Researcher: The target is small ribosomal subunit protein uS8 from unclassified Chloroflexota, possibly just one domain: MLTRLRNAVGARHDTVEIPASRLKAEIAKILKAEGYITSFETSGTQLVVRLKYLGRSAALRGIDRVSRPGRRVYAQRDEMPRVIGGLGVAIVSTSAGLMTGTDARRRGLGGEVLAKVW

The starting design is a 73-residue minibinder: SEEEREIRREAREEVRRRMPFIALELADILEESGLAERMSPEEMAEALRNLGRSIYDELLEQKRAAAEAEAAQ

A model of the two together, with the target as the first chain:
């Protein structure tokens, strides 16, 4: 759930705190290196991320997890999700990495459907 | 054209706004699914770059389609 991140944007917060993990710290490092965030630091059990803002429009409306432990969802290349009406995208894990369902279908790749983001 | 350049700019900026939220929420999913255990830092970096490009392409296509629909009215 992105409630904490959405609240940080909506409340004009410059930073967001999320439960720390080794993976999230590695992802934050990549996000900084690629220019998506200003900075991050680990403070106790929290990862504190300083966001970059170029505007004030809503960043994300929602995310639904599709595949879960105990109920995995796979799609063959011809069953791979396409762009959903509105601005939603499906996020899939393929042998070539993470991508949208539309891109996986374009590349002829199947995989696990992880989430839907709008 | 000028309209196409503006559409590409908007798509790039939207990816930059959305990417931190998508990536950090996806981290929870990758950890719970066990996929994170099989990824090195280098593999994760490449995966995130691929995802960012893929989201940009999708948003660009969606914005082009929206612009065409508006012009047809």

How does it sit?

Modeller: It uses two helices joined by a loop. The first lays nonpolar side chains against the target's Leu23, Ile91 and Val117, among others. The second covers the target's Ile30 and Leu98 and hydrogen bonds to its Thr100. All structures and binding changes here are computed predictions, not measurements.

Researcher: Does leucine in place of the binder's Ile55 improve or worsen binding?

Modeller: It is predicted to improve it. In the second helix, isoleucine only grazes the target's Thr100, while leucine packs against it, perhaps because it branches farther from the backbone. This becomes the working design.

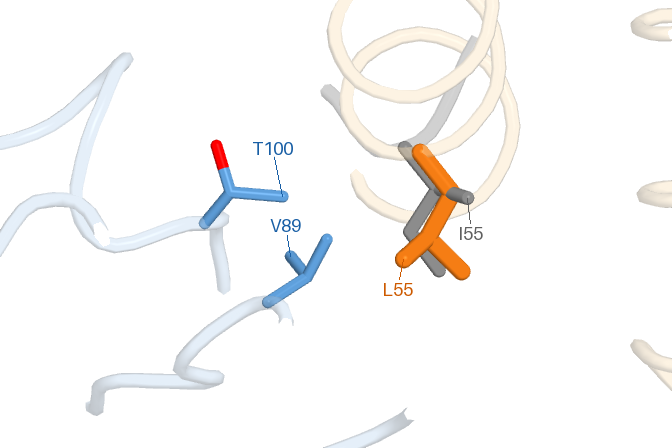
Leucine in place of Ile55 near Val89 and Thr100, with the old side chain gray, the new orange and target residues blue. These views use one predicted model apiece and draw its polar contacts as dashes; some don't hold up in repeat predictions, and the text doesn't count them.

Researcher: If the working design acquires isoleucine in place of Leu30, which way does binding move?

Modeller: Sharply downward in the prediction, with no reliable placement of the binder. Leu30, in the first helix, rests on the target's Leu98. Branching near the backbone may spoil that fit.

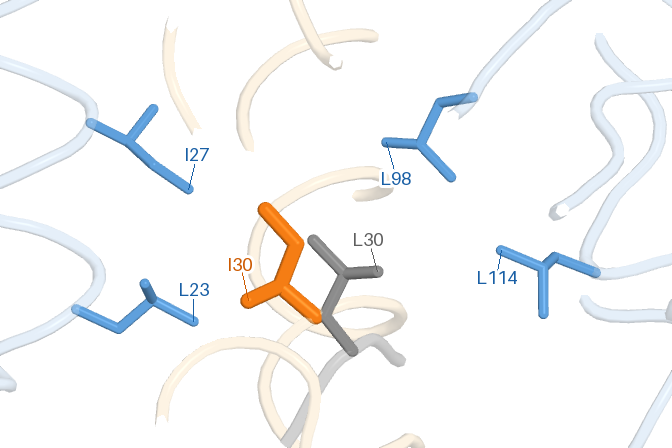
Isoleucine in place of Leu30, overlaid on the earlier pose, near Leu23, Leu98 and Leu114.

Researcher: Would aspartate in place of Ser54 make it bind any differently?

Modeller: Yes, far more weakly by prediction, and the pose becomes uncertain. This second-helix serine hydrogen bonds to the target's Thr100 and Asp103. Aspartate would lose the hydroxyl donor and probably repel Asp103.

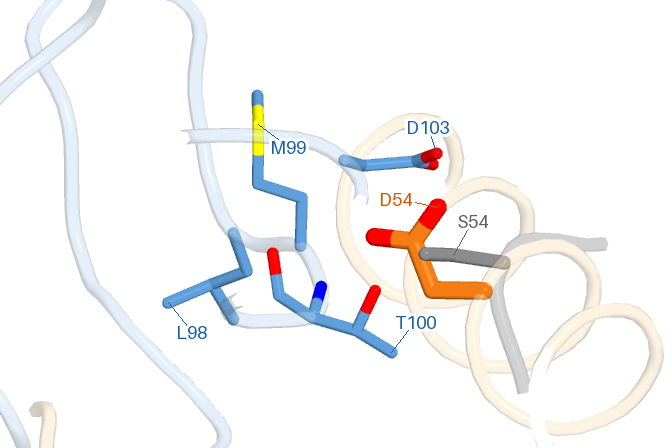
Aspartate in place of Ser54, overlaid on the earlier pose, near Thr100 and Asp103.

Researcher: Would asparagine in place of Glu14, methionine in place of Phe21 and glutamine in place of Leu24 be a step backward?

Modeller: Yes, a large predicted one, with no dependable pose. Glu14 has no steady contact, Phe21 sits among nonpolar target residues, and Leu24 packs against the target's Ile18 and Lys24. Lost packing is plausible, but the mutations can't be separated.

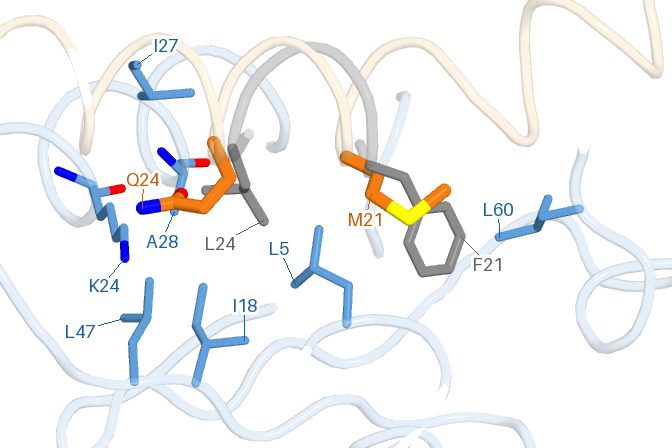
Methionine in place of Phe21 and glutamine in place of Leu24, overlaid on the earlier pose, near Leu5, Ile18 and Lys24.

Researcher: Is it neutral to put glutamine in place of Arg16, leucine in place of Phe21 and arginine in place of Leu26?

Modeller: No, it looks very detrimental in the model, which finds no convincing pose. Arg16 lies against the target's Tyr53, and Leu26 against its Ile91. Burying a charge at 26 could be costly, though nothing isolates it.

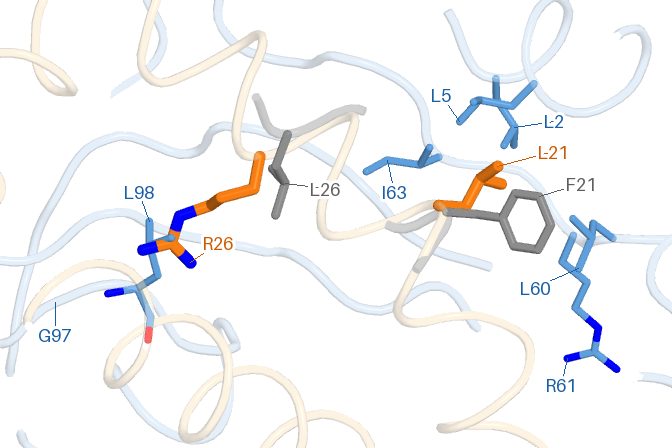
Arginine in place of Leu26 and leucine in place of Phe21, overlaid on the earlier pose, near Leu5, Leu60 and Ile63.

Researcher: Does leucine in place of Arg18 help or hurt?

Modeller: It is expected to hurt greatly, leaving the placement unresolved. In the working design, this first-helix arginine hydrogen bonds to the backbone of the target's Trp118, which a leucine side chain cannot do.

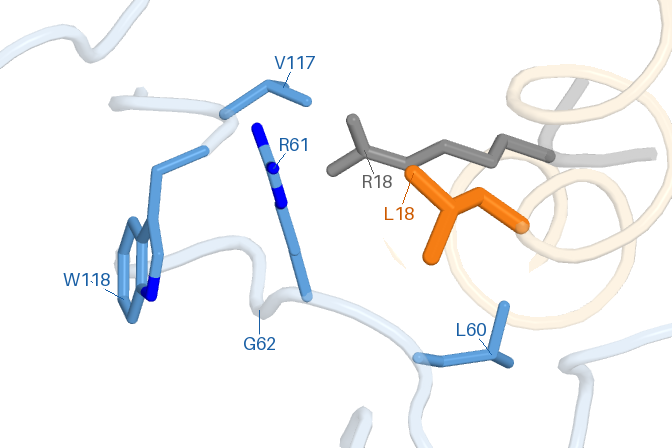
Leucine in place of Arg18, overlaid on the earlier pose, near Arg61 and Trp118.

Researcher: Where does binding go with leucine in place of Ile29, methionine in place of Ala45 and lysine in place of Leu55?

Modeller: Far downward, the model suggests. Position 29 keeps the target's Arg65 but loses its Leu114, and 55 trades packing on the target's Thr100 for a hydrogen bond to its Leu87 backbone. Met45 adds contact with the target's Ile27, apparently without making up for the losses.

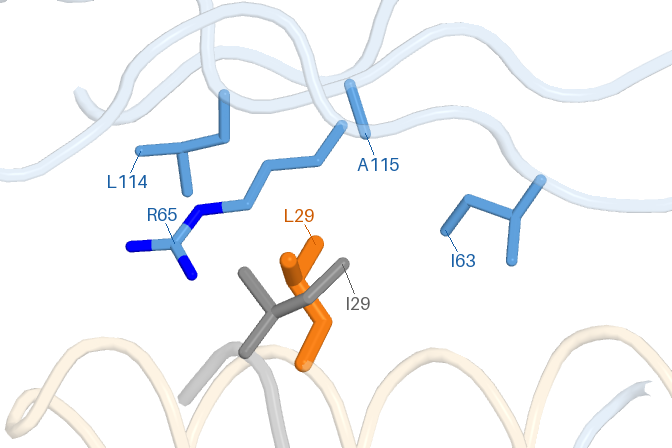
Leucine in place of Ile29 near Ile63, Arg65 and Leu114.

Researcher: Would alanine in place of Arg18, isoleucine in place of Leu35 and threonine in place of Ser54 change binding?

Modeller: Yes, predicted binding is much weaker, with no settled pose. Losing Arg18's hydrogen bond might suffice, so this says little about Ser54 or about Leu35, a loop residue touching the target's Leu114.

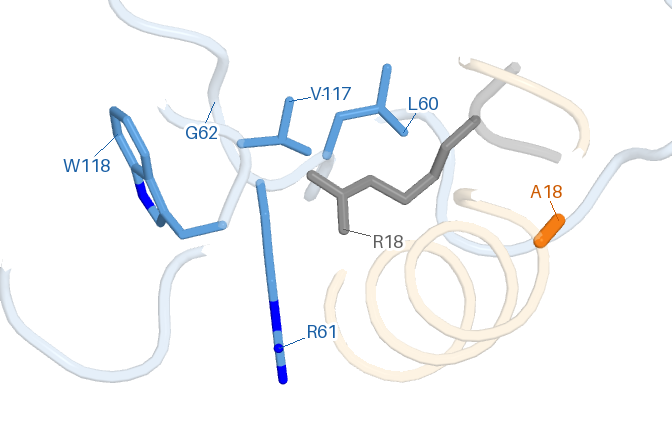
Alanine in place of Arg18, overlaid on the earlier pose, near Val117 and Trp118.

Researcher: Is glutamine in place of Arg17 a step backward?

Modeller: No, the prediction stands about still. Glutamine keeps the packing on the target's Tyr53 and Leu54, losing only its Gly55, so the charge seems dispensable. The working design retains arginine.

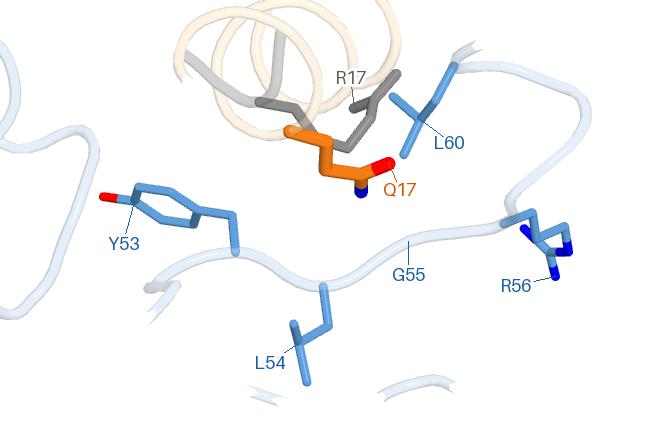
Glutamine in place of Arg17 near Tyr53, Leu54 and Gly55.

Researcher: Are leucine in place of Met19, valine in place of Ile22 and lysine in place of Ala23 neutral together?

Modeller: No, computed binding falls steeply and no trustworthy pose emerges. The original residues meet the target's Tyr36, Val117 and Leu31, respectively. A long, charged lysine may not fit where alanine does, but any of the three could contribute.

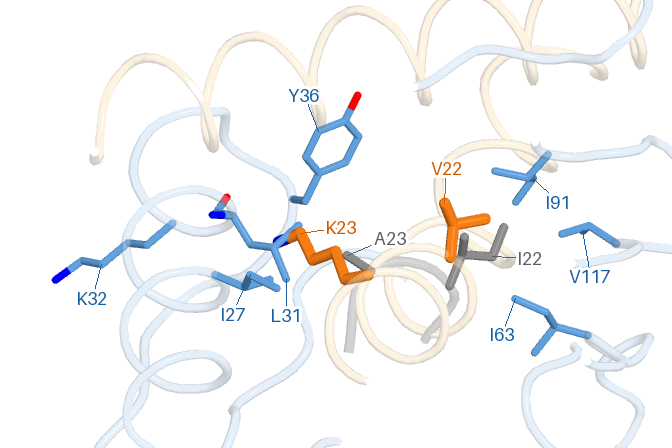
Lysine in place of Ala23 and valine in place of Ile22, overlaid on the earlier pose, near Leu31, Tyr36 and Val117.

Researcher: Do lysine in place of Leu30, phenylalanine in place of Leu51 and valine in place of Glu61 improve or worsen binding?

Modeller: They are predicted to worsen it greatly, and the binder's placement is unclear. Glu61 makes little contact, but the leucines cover the target's Leu98, Ile91 and Met99. Added charge or bulk may disrupt that nonpolar patch.

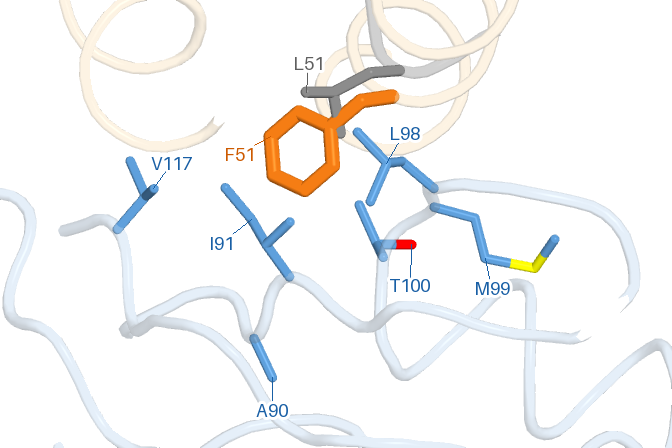
Phenylalanine in place of Leu51, overlaid on the earlier pose, near Ile91, Leu98 and Met99.

Researcher: Which way does binding move with methionine in place of Glu14, valine in place of Leu24 and arginine in place of Ala47?

Modeller: Steeply down in the model, without a credible pose. Valine may fall short of the target's Ile18, or arginine may crowd its Leu98, which Ala47 touches from the second helix.

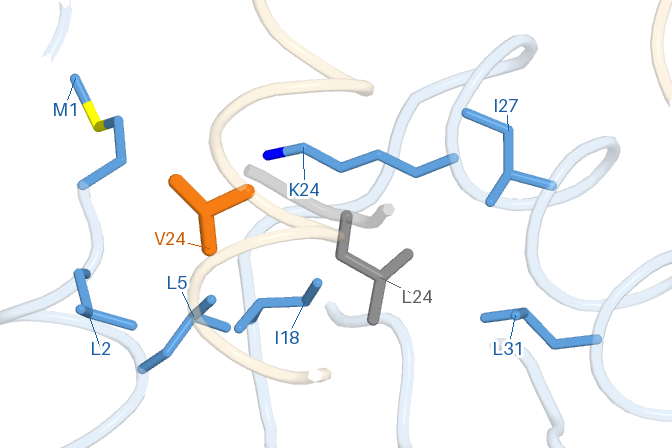
Valine in place of Leu24, overlaid on the earlier pose, near Ile18 and Lys24.

Researcher: Would glutamine in place of Phe21 make any difference?

Modeller: Essentially none is predicted. Packing against the target's Leu5, Val9, Val16, Leu51 and Leu60 gives way to a hydrogen bond with its Arg61 backbone, which may compensate. The working design keeps phenylalanine, but the ring looks optional.

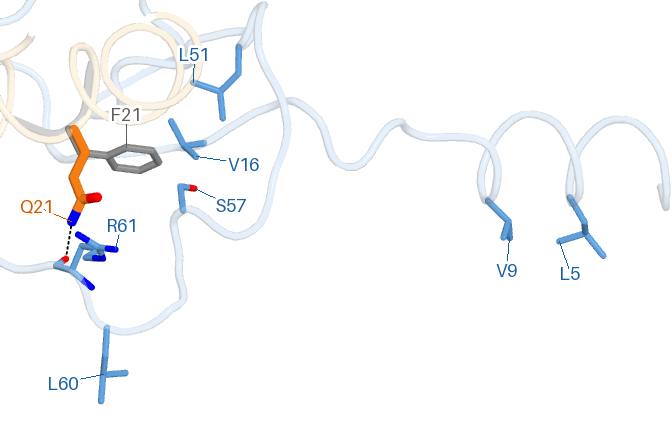
Glutamine in place of Phe21 near Leu5, Leu60 and Arg61.

Researcher: Would glutamine in place of Arg18 be a step backward?

Modeller: Yes, predicted binding worsens greatly and the pose is in doubt. Glutamine can donate hydrogen bonds, so the link to the target's Trp118 probably needs arginine's reach or charge.

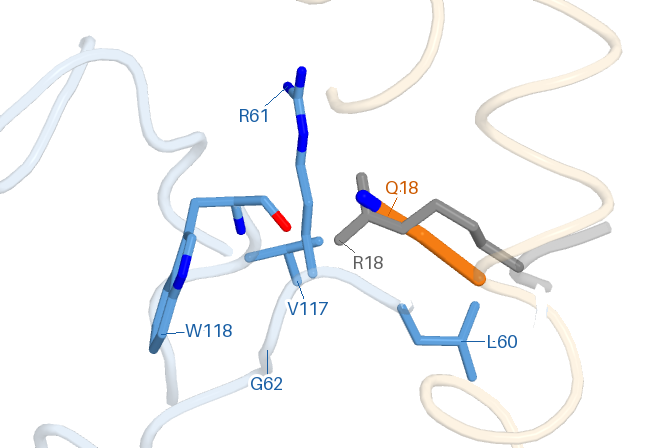
Glutamine in place of Arg18, overlaid on the earlier pose, near Arg61 and Trp118.

Researcher: Is it neutral to put isoleucine in place of Leu35, arginine in place of Ala45 and aspartate in place of Asn50?

Modeller: No, it is predicted to be beneficial. Ile35 and Arg45 keep the contacts with the target's Leu114 and Ile30. Asn50 only brushes the target's Leu98, whereas aspartate hydrogen bonds to its Thr100 side chain and backbone, despite the like charge of its nearby Asp103. The binder's Glu58 also gains a bond to the target's Gly88 backbone. These bonds may explain the gain, though no mutation is isolated. All three enter the working design.

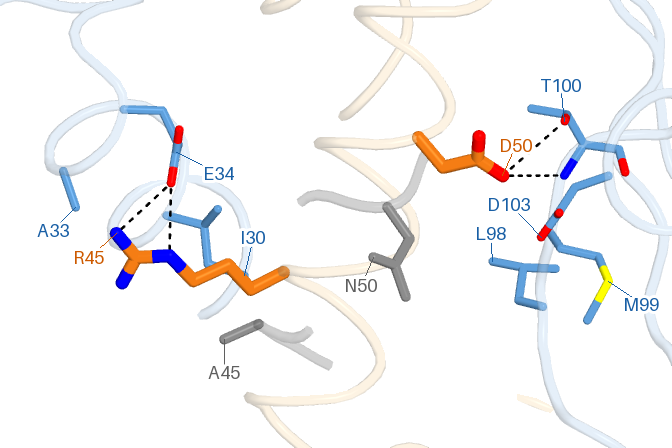
Aspartate in place of Asn50 and arginine in place of Ala45 near Ile30, Thr100 and Asp103.

Researcher: Do leucine in place of Val15, isoleucine in place of Ala27 and glutamine in place of Glu37 help or hurt?

Modeller: They hurt, according to the prediction. Positions 15 and 37 make little or no contact either way. The new isoleucine adds the target's Ile27 to its contacts, but the binder's Glu31 loses its hydrogen bond to the target's Ser21, and Pro20 and Leu30 lose some packing. Extra bulk may shift the helix.

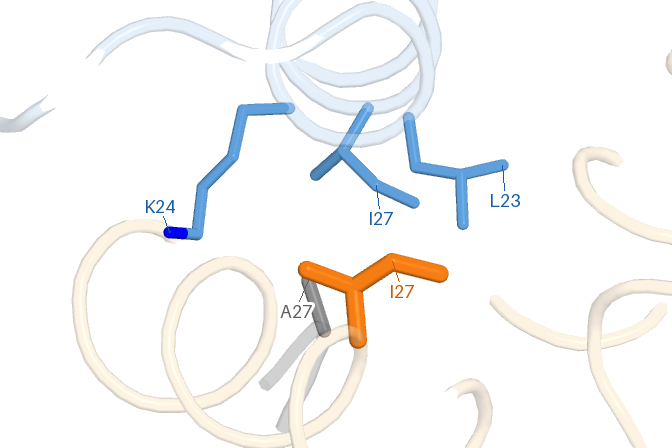
Isoleucine in place of Ala27 near Leu23, Lys24 and Ile27.

Researcher: Where does binding go with proline in place of Glu14, leucine in place of Arg16 and alanine in place of Leu24?

Modeller: Far downward in the prediction, with no firm pose. Proline could break the first helix, while the others may weaken packing on the target's Tyr53, Ile18 and Lys24.

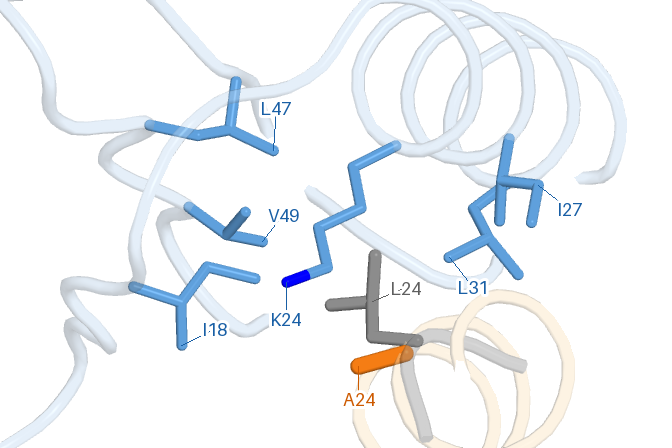
Alanine in place of Leu24, overlaid on the earlier pose, near Ile18 and Lys24.

Researcher: Which candidate is best overall?

Modeller: The one carrying Ile35, Arg45, Asp50 and Leu55, predicted to bind far better than the start, with a confident interface: SEEEREIRREAREEVRRRMPFIALELADILEESGIAERMSPEEMREALRDLGRSLYDELLEQKRAAAEAEAAQ

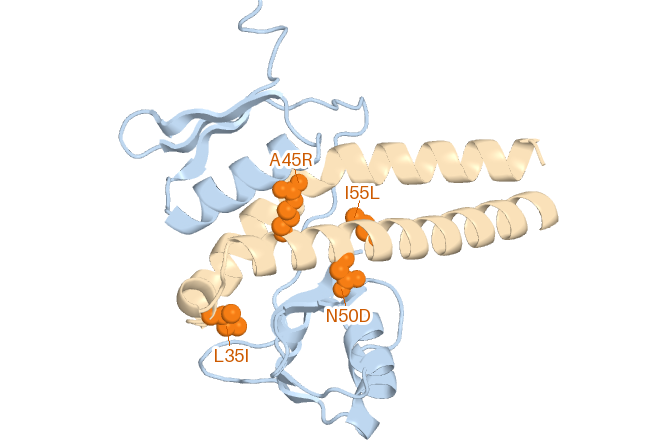
The final complex, with the target pale blue, the binder pale orange and side chains differing from the start as orange spheres.

Researcher: What does this target want from a binder?

Modeller: The predictions favor a close-fitting nonpolar face with polar anchors. Single mutations support Arg18 reaching the target's Trp118 backbone, Leu30 on its Leu98, and Ser54 and Leu55 in the region of its Thr100. Combined mutations suggest, less firmly, hydrophobic residues at binder positions 22, 24, 26, 29 and 51, small ones at 23, 27 and 47, and aspartate at 50. Positions 17 and 21 each tolerate glutamine. The predictions argue against shortening Arg18, putting isoleucine at 30 or aspartate at 54, and probably against forcing charge or bulk into the nonpolar face.